# Mutating an antibody Fv against a DUF4279 protein

The target was a DUF4279 domain-containing protein from Nocardiopsaceae.

Target sequence: MSEPPFRLSVGLGVTLDEGHVRDLRAALAESGNDSLLVERHTRRGVSWRIDLGEAQRPDELFRRLAVLGEGVARVIAGIVRAQTGGAPAGPYEAWVVLSLCQKIDEPDDPRQSGISIDEDVVAWAALAGAAIDIDQYVYVD

Starting Fv, with its heavy chain (HC) and light chain (LC) each numbered sequentially: VH: EVQLEESGGGLVTPGGSLRLSCAASGYPFRFYGKSWVRQTPEKRLEWVAFISRMGKDKSYPDTVKGRFTISRDDAKNTLYLQMSSLQSEDTAMYYCTRDMFFGSDYWGRGTTLTVSS VL: QAVVTQESALTTSPGETVTLTCRSSTGDITDQNDVNWVQEKPDHLFTGLIGAGFGPVAGVPVRFSGSLIGGKAALTITGAQTEDEAIYFCALDLIDDLVFGGGTKLTVL

Structure prediction before any mutation:
């Protein structure tokens, strides 16, 4: 009987030029993670995502985030500032979201609830200028 | 405060052309993508056009592709929708929006286009 | 060609929790889909509320939240207030289109 996995990603709501993509891949490559950067085509253009994958526990995903290191977070923040001209945070076309997704397949079981976010994850998100988004959704028969 | 004001709507006969404008203020216009969304007389919302922050990406649903052109003039903080070959199905209230990647947060008050004989 | 379906109307009372749903004809809505929620108040006053998967729009009251329930997108208002009486549209963001549902009229008595 498998519990539903968690999924973690860093969403980059920016239009990256070729130089920005190259810089971000180079930063990711310092930990061997340049292949985690994927593009997604939408009606609004291209968006980017660092896909940290799935795991049965959030702390495993948070360790993968930690491996990216502060260098990646700082490159992301720099790209956003370049795209926004240093404008304050707000609903701009350029944004960064650290997204944690949890599937719940037994909504009446109180033991499927509760997510703890480590201080290190909050610090990384702050460096990247990322909002934290948690999606909990129910799969029932 | 963010303000979006549409203008240029009116009565047009089928086959005609019209340009809508959207004047923006209260935020850094050049940093945002923009859309046009319309509400039909039946109260259905329909997306009509998108233009990215840099103007590099433009997109349209098949229903208006080839007939409508979105454009922006960042020096004037103004969004445009050039419409041609208008049909009765294009009758609607047209709204401009300020876009984020996952949606539109601010909408204007709308301008009415009526296409009839 | 997707059709997005919402409840036509719902009624709630101040302080109650209410959930609006949004279903796609093309299949289940999952965490790989982008769903938007928009509020229409009288005099054609439209405001974006939630973009699923990327967090809430800044300035949206915390009582509004988005989720996925049983293959549907959901908008939950926890502790509804009288000013929440409005029409709520969901929209499914596709590669070549943005498809709106028909809207749910929420009445708060």
């Amino acid at each position: 009987m498998s519990e539903p996995p968690f999924r973690l990603s860093v969403g980059l709501g920016v239009t990256l030029d070729e130089g920005h993509v190259r810089d971000l891949r180079a930063a990711l490559a310092e930990s061997g993670n340049d292949s985690l950067l994927v593009e997604r085509h939408t009606r609004r253009g291209v968006s980017w995502r660092i896909d940290l994958g799935e795991a049965q526990r959030p702390d495993e995903l948070f360790r993968r985030l930690a491996v990216l290191g502060e260098g990646v977070a700082r490159v992301i923040a720099g790209i956003v500032r370049a795209q926004t001209g240093g404008a304050p945070a707000g609903p701009y076309e350029a944004w960064v979201v650290l997204s944690l997704c949890q599937k719940i397949d037994e909504p009446d079981d109180p033991r499927q609830s509760g997510i703890s976010i480590d201080e290190d994850v909050v610090a990384w998100a702050a460096l990247a200028g990322a909002a934290i988004d948690i999606d909990q959704y129910v799969y029932v028969d | 405060e963010v303000q979006l004001e549409e203008s240029g709507g009116g009565l047009v006969t089928p086959g005609g052309s019209l340009r809508l404008s959207c004047a923006a203020s209260g935020y850094p216009f050049r940093f945002y993508g923009k859309s046009w969304v319309r509400q039909t007389p039946e109260k259905r919302l329909e997306w009509v056009a998108f233009i990215s922050r840099m103007g590099k990406d433009k997109s349209y649903p098949d229903t208006v592709k080839g007939r409508f052109t979105i454009s922006r003039d960042d020096a004037k903080n103004t969004l445009y929708l050039q419409m041609s070959s208008l049909q009765s199905e294009d009758t609607a209230m047209y709204y401009c929006t300020r876009d984020m990647f996952f949606g539109s947060d601010y909408w204007g008050r709308g301008t009415t286009l009526t296409v009839s004989s | 060609q997707a059709v997005v379906t919402q409840e036509s109307a719902l009624t709630t009372s101040p302080g109650e929790t209410v959930t609006l749903t949004c279903r796609s004809s093309t299949g289940d809505i999952t965490d790989q889909n982008d769903v938007n929620w928009v509020q229409e108040k009288p005099d054609h006053l439209f405001t974006g509320l939630i973009g699923a998967g990327f967090g809430p729009v800044a300035g949206v009251p915390v009582r509004f939240s988005g989720s996925l329930i049983g293959g549907k997108a959901a908008l939950t208002i926890t502790g509804a207030q009288t000013e929440d009486e409005a029409i709520y549209f969901c929209a499914l963001d596709l590669i070549d289109d943005l498809v709106f549902g028909g809207g749910t009229k929420l009445t708060v008595l």

All structures and binding effects came from computed models of the complex, and none was measured.

## The HC loops and LC CDR3

Round 1 changed HC Phe31 to Ile and LC Asp93 to Trp, and the variant underperformed the starting template in silico. HC Phe31 had rested against target Thr84 and Ala87, while LC Asp93 had formed salt bridges with target Arg43 and Arg44. The variant could not be placed reliably, so its contacts were unknown. Losing a negative charge beside these arginines was a plausible cost, but the mutations could not be judged separately.

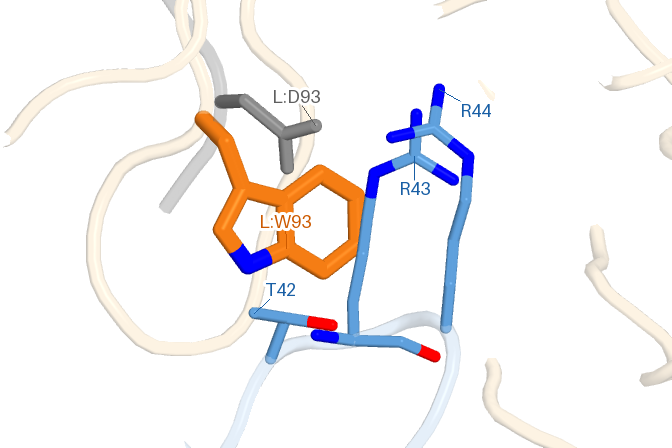
LC Asp93 to Trp, overlaid on the template pose near target Thr42, Arg43 and Arg44, with the old side chain gray, the new one orange and target residues blue. These views use one predicted model apiece and draw its polar contacts as dashes; a bond that most other predictions lack is treated as absent in the text.

Round 2 paired HC Phe101 to Leu with LC Asp93 to Asn. Predicted binding was weaker, and the starting design remained the template. HC Phe101 had lain against target Gly13, Ser47 and Trp95, but no dependable pose emerged for the variant. Asn kept the shape of Asp without its charge, and Leu gave up an aromatic ring; either loss may have mattered.

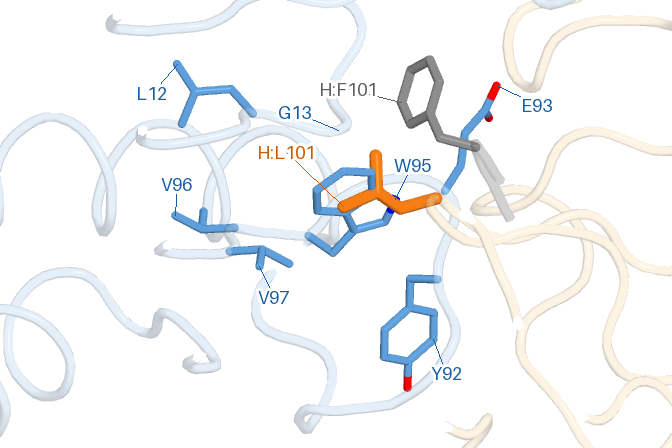
HC Phe101 to Leu, overlaid on the template pose near target Gly13, Trp95 and Val97.

Round 3 introduced HC Arg53 to Ala and HC Phe101 to Arg. Predicted binding was much stronger, and this variant became the template. HC Ala53 lost the hydrogen bond to target Gln83 and found no consistent partner. HC Arg101 exchanged nonpolar packing for a salt bridge with target Asp133. The Fv also shifted on the target, and HC Ser59 gained packing against target Arg43. The new charge pair was a likely contributor, although this round alone could not assign the credit.

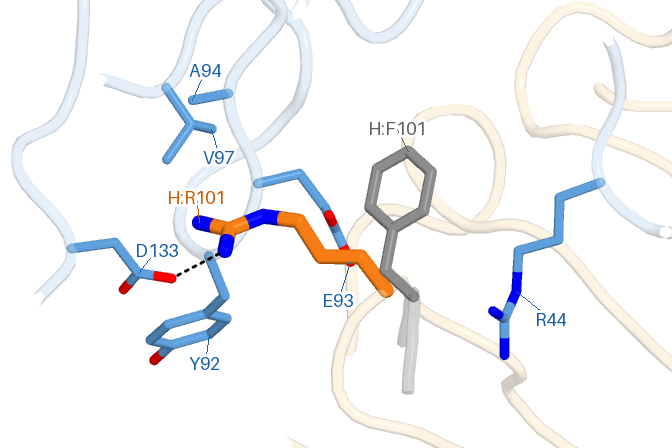
HC Phe101 to Arg near target Tyr92, Glu93 and Asp133, with the earlier binder overlaid on the new pose.

## Around target Arg43 and Arg44

Round 4 tried HC Ser59 to Leu with LC Thr30 to Leu, a pair computed to be strongly unfavorable. HC Ser59 had packed against target Arg43 and hydrogen-bonded to its backbone, whereas LC Thr30 had only grazed target Tyr139. The variant's pose was uncertain. Leu lacks a hydroxyl and needs more room than Ser, which may have disturbed the contact with target Arg43.

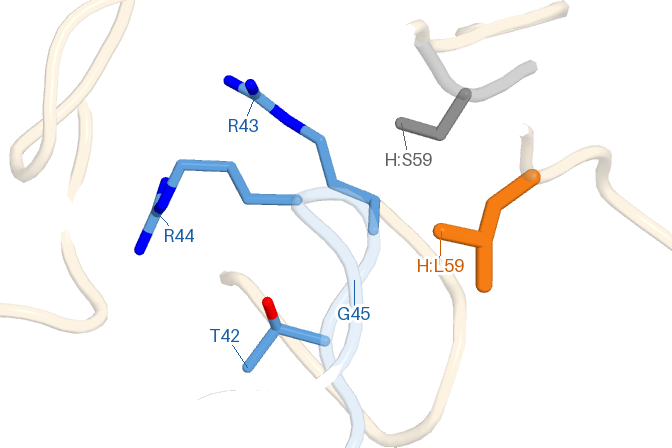
HC Ser59 to Leu beside target Thr42, Arg43, Arg44 and Gly45.

In round 5, HC Ser59 to Asp and HC Met100 to Leu together underperformed the template by a wide margin in silico. HC Met100 had touched target Glu93 and hydrogen-bonded through its backbone to target Arg44. No reliable pose was found, even though Asp added negative charge near the target arginines. Both variants that replaced HC Ser59 thus fared poorly, suggesting a preference for a small neutral residue, though each carried a second mutation.

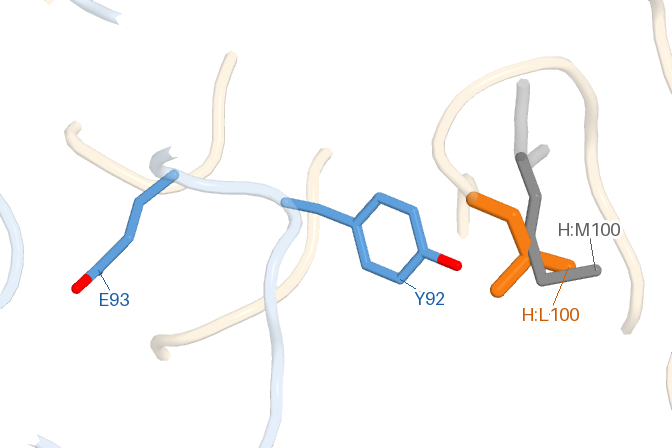
HC Met100 to Leu beside target Tyr92 and Glu93.

Round 6 combined HC Ser35 to Tyr with LC Asp93 to Met, and predicted binding was far weaker. HC Ser35 had made only glancing contact with target Arg43, and the variant's contacts could not be established. Met could not reproduce the salt bridges of LC Asp93, and the much larger Tyr may have crowded the same region.

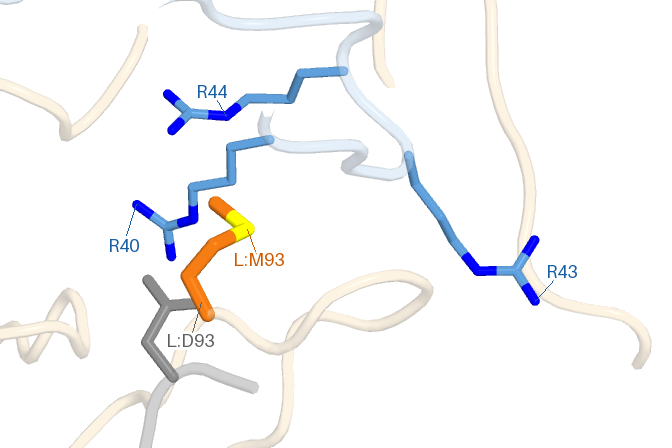
LC Asp93 to Met beside target Arg40, Arg43 and Arg44.

Round 7 changed only HC Asp99 to Trp. This was computed to be highly unfavorable, leaving the round 3 template in place. HC Asp99 had formed salt bridges with target Arg43 and Arg44, and with Trp the model gave no trustworthy placement. The loss belonged to this one mutation, although missing charge and added bulk were both possible causes.

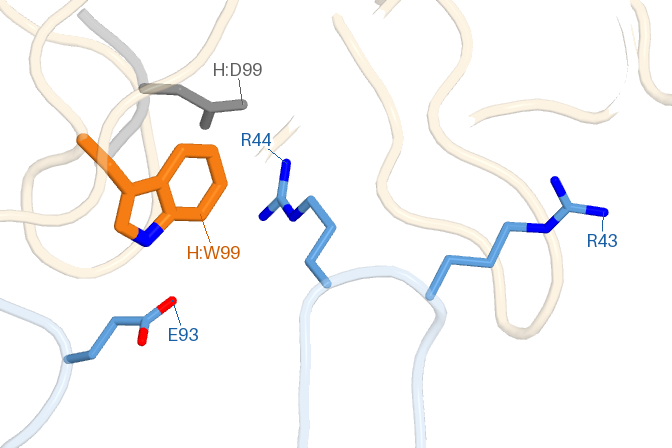
HC Asp99 to Trp beside target Arg43, Arg44 and Glu93.

## The CDR1 loops and their neighbors

Round 8 changed HC Phe31 to Arg, which outperformed the template in silico and was carried forward. Arg lay against target Pro88, Ala89 and Gly90, just as Phe had in the shifted pose. The gains appeared nearby: HC Tyr32 met target Gly90 and Glu93, and HC Met100 met target Tyr92. A flexible, polar side chain may have let its neighbors settle against this target loop, but its own contacts did not explain the improvement.

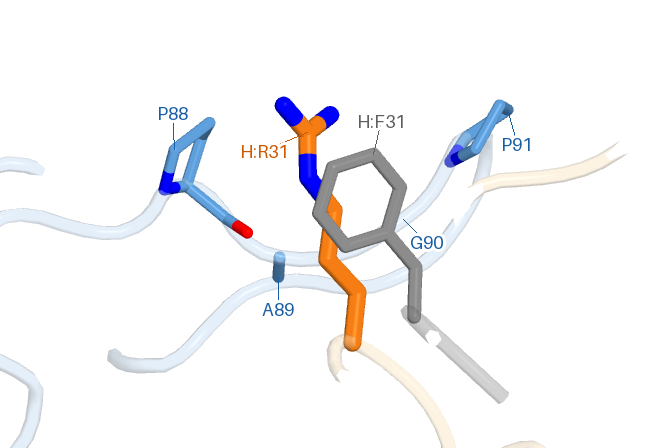
HC Phe31 to Arg beside target Pro88, Ala89, Gly90 and Pro91.

Round 9 tested HC Phe102 to Tyr with LC Asp31 to Thr. Predicted binding weakened, and neither was kept. HC Tyr102 traded packing against target Tyr92 for a hydrogen bond to target Asp133. LC Asp31 had made a salt bridge with target Arg7, hydrogen bonds with Arg7 and Tyr139, and packing contacts with Cys101, Lys103 and Tyr137. Thr retained only the packing against target Tyr137, and LC Gly53 lost its backbone hydrogen bond to that residue. The new HC bond probably could not repay these losses.

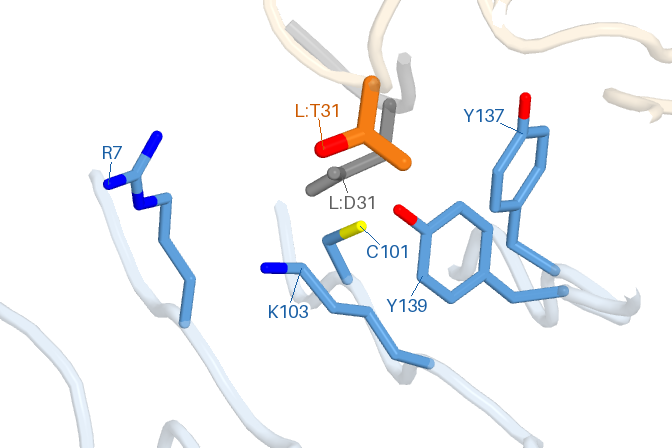
LC Asp31 to Thr among target Arg7, Cys101, Lys103, Tyr137 and Tyr139.

## The CDR3 loops

In round 10, HC Met100 to Arg and LC Asp96 to Asn were computed to be unfavorable as a pair and were dropped. HC Arg100 kept the backbone hydrogen bond to target Arg44 and the packing against Tyr92 and Glu93. LC residue 96 only brushed target Arg43 in either form. HC Phe102, however, lost contact with target Tyr92. That loss, or a more positive binder near the target arginines, may have been responsible.

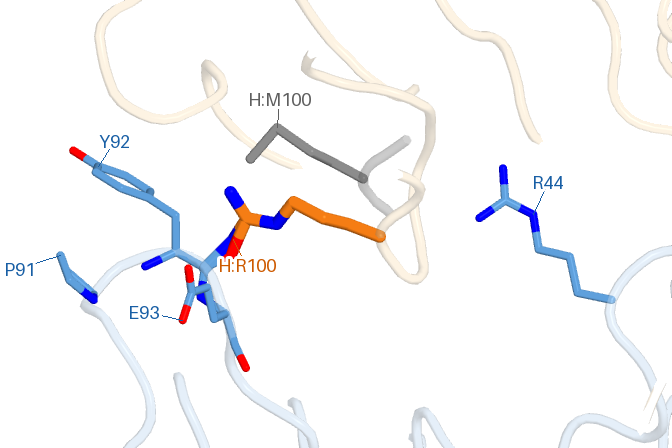
HC Met100 to Arg beside target Arg44, Tyr92 and Glu93.

Round 11 combined HC Met100 to Ile with LC Ile95 to Pro. Predicted binding was stronger, and both entered the template. HC Ile100 kept the backbone bond to target Arg44 and the contact with Tyr92, but not that with Glu93. LC Pro95 preserved a main-chain hydrogen bond with target Arg43. Although HC Ser59 lost its packing against target Arg43, HC Arg101 gained packing against target Tyr92 and hydrogen bonds to the backbones of Tyr92 and Glu93. Branched Ile and cyclic Pro both restrict backbone motion, so either may have steadied a useful loop shape.

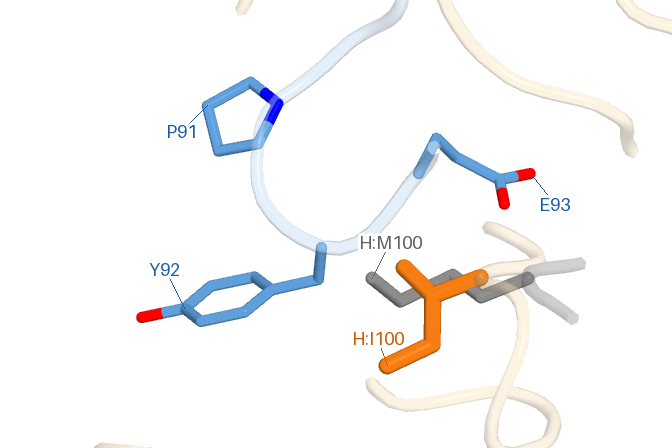
HC Met100 to Ile beside target Pro91, Tyr92 and Glu93.

Round 12 changed HC Arg101 to Trp and LC Asp97 to Asn, and the variant greatly underperformed in silico. HC Trp101 lay against target Leu12 and Gly13 and made a backbone hydrogen bond to Arg44, giving up the salt bridge with target Asp133 and the bonds to Tyr92 and Glu93. LC residue 97 stayed at the fringe of target Arg43. HC Arg31 lost its hold on target Ala89 and Gly90. New packing of LC Asp31 against target Cys101 and LC Asp93 against target Arg43 apparently did not compensate.

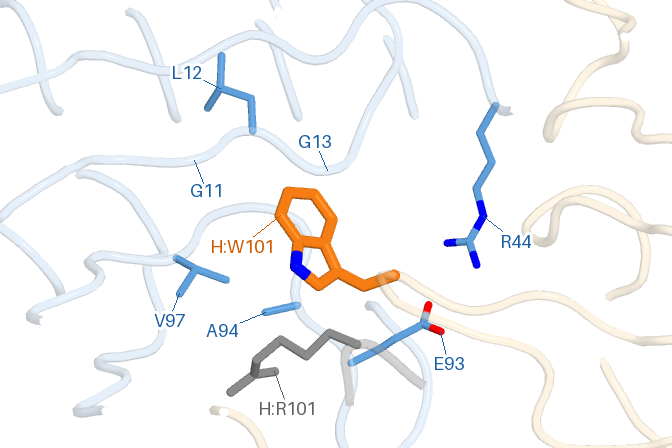
HC Arg101 to Trp near target Leu12, Gly13, Arg44 and Glu93.

Round 13 made the single mutation HC Arg101 to Phe, restoring the starting residue. Predicted binding was much weaker, so Arg stayed. Phe only skimmed target Arg44, Glu93 and Val97. Contacts were also lost between HC Tyr32 and target Pro91, LC Asp31 and target Lys103, and LC Ser67 and target Val138. This round isolated the value of HC Arg101, which probably lay in a long, charged side chain able to reach both a carboxylate and backbone carbonyls.

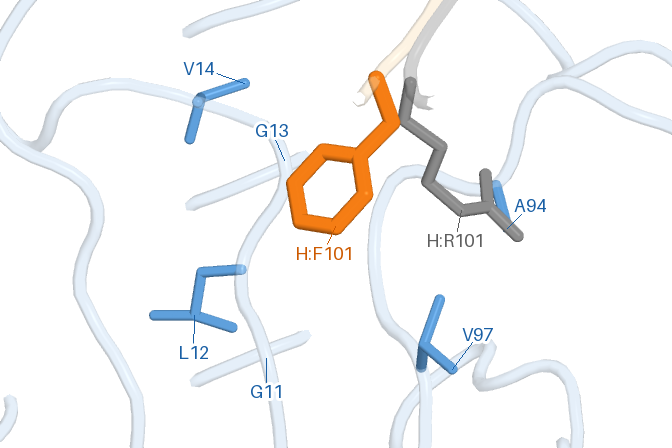
HC Arg101 to Phe near target Gly13, Ala94 and Val97, with the earlier binder overlaid on the new pose.

## LC CDR1 and CDR3

Round 14 paired LC Asp31 to Arg with LC Asp93 to Asn, which was computed to be unfavorable. LC Arg31 touched target Cys101 and Tyr137 but lacked the bonds to Arg7 and Tyr139. LC Asn93 reduced the salt bridge with target Arg43 to a hydrogen bond. LC Gln32 gained a backbone bond to target Arg40, while the HC lost hydrogen bonds to target Gly90, Pro91 and Tyr92. Removing acids that faced basic target residues was the likely cost.

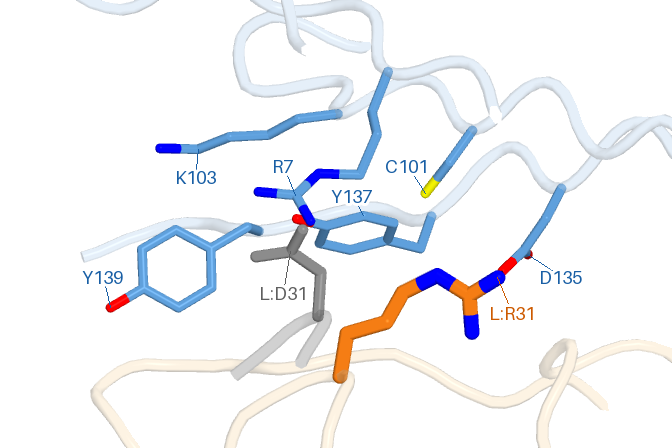
LC Asp31 to Arg among target Arg7, Cys101, Lys103, Tyr137 and Tyr139.

## The whole interface

The round 11 design was the best overall, with a confidently modelled interface and much stronger predicted binding than the start. It carried HC Phe31 to Arg, HC Arg53 to Ala, HC Met100 to Ile, HC Phe101 to Arg and LC Ile95 to Pro.

Final sequence: VH: EVQLEESGGGLVTPGGSLRLSCAASGYPFRRYGKSWVRQTPEKRLEWVAFISAMGKDKSYPDTVKGRFTISRDDAKNTLYLQMSSLQSEDTAMYYCTRDIRFGSDYWGRGTTLTVSS VL: QAVVTQESALTTSPGETVTLTCRSSTGDITDQNDVNWVQEKPDHLFTGLIGAGFGPVAGVPVRFSGSLIGGKAALTITGAQTEDEAIYFCALDLPDDLVFGGGTKLTVL

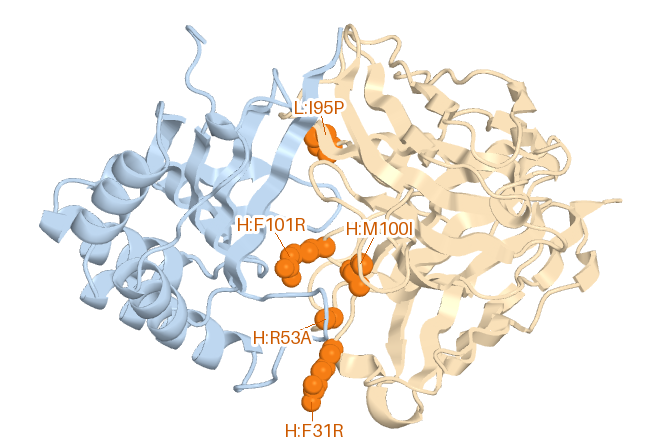
The final complex, with the target pale blue, the binder pale orange and side chains that differ from the start as orange spheres.

The predictions favored charges matched to each patch of the target. Arg at HC position 101 paired with target Asp133 and gripped the backbone of Tyr92 and Glu93, while Asp at LC positions 31 and 93 faced target Arg7 and Arg43, respectively. Along the target loop from Pro88 to Glu93, they favored Arg over Phe at HC position 31, with packing from HC Tyr32, Ile100 and Phe102. HC Ser59 and LC Pro95 held the backbone of target Arg43, and LC Leu68 paired with the backbone of target Val138 and Val140.

The changes to avoid, according to the predictions, were chiefly aromatic residues in place of HC Arg101 and Trp in place of HC Asp99, although Asp99 was not among the final design's main contacts. Replacing the small HC Ser59 or the acidic LC Asp31 or Asp93 was also disfavored, with less certainty because those mutations never occurred alone.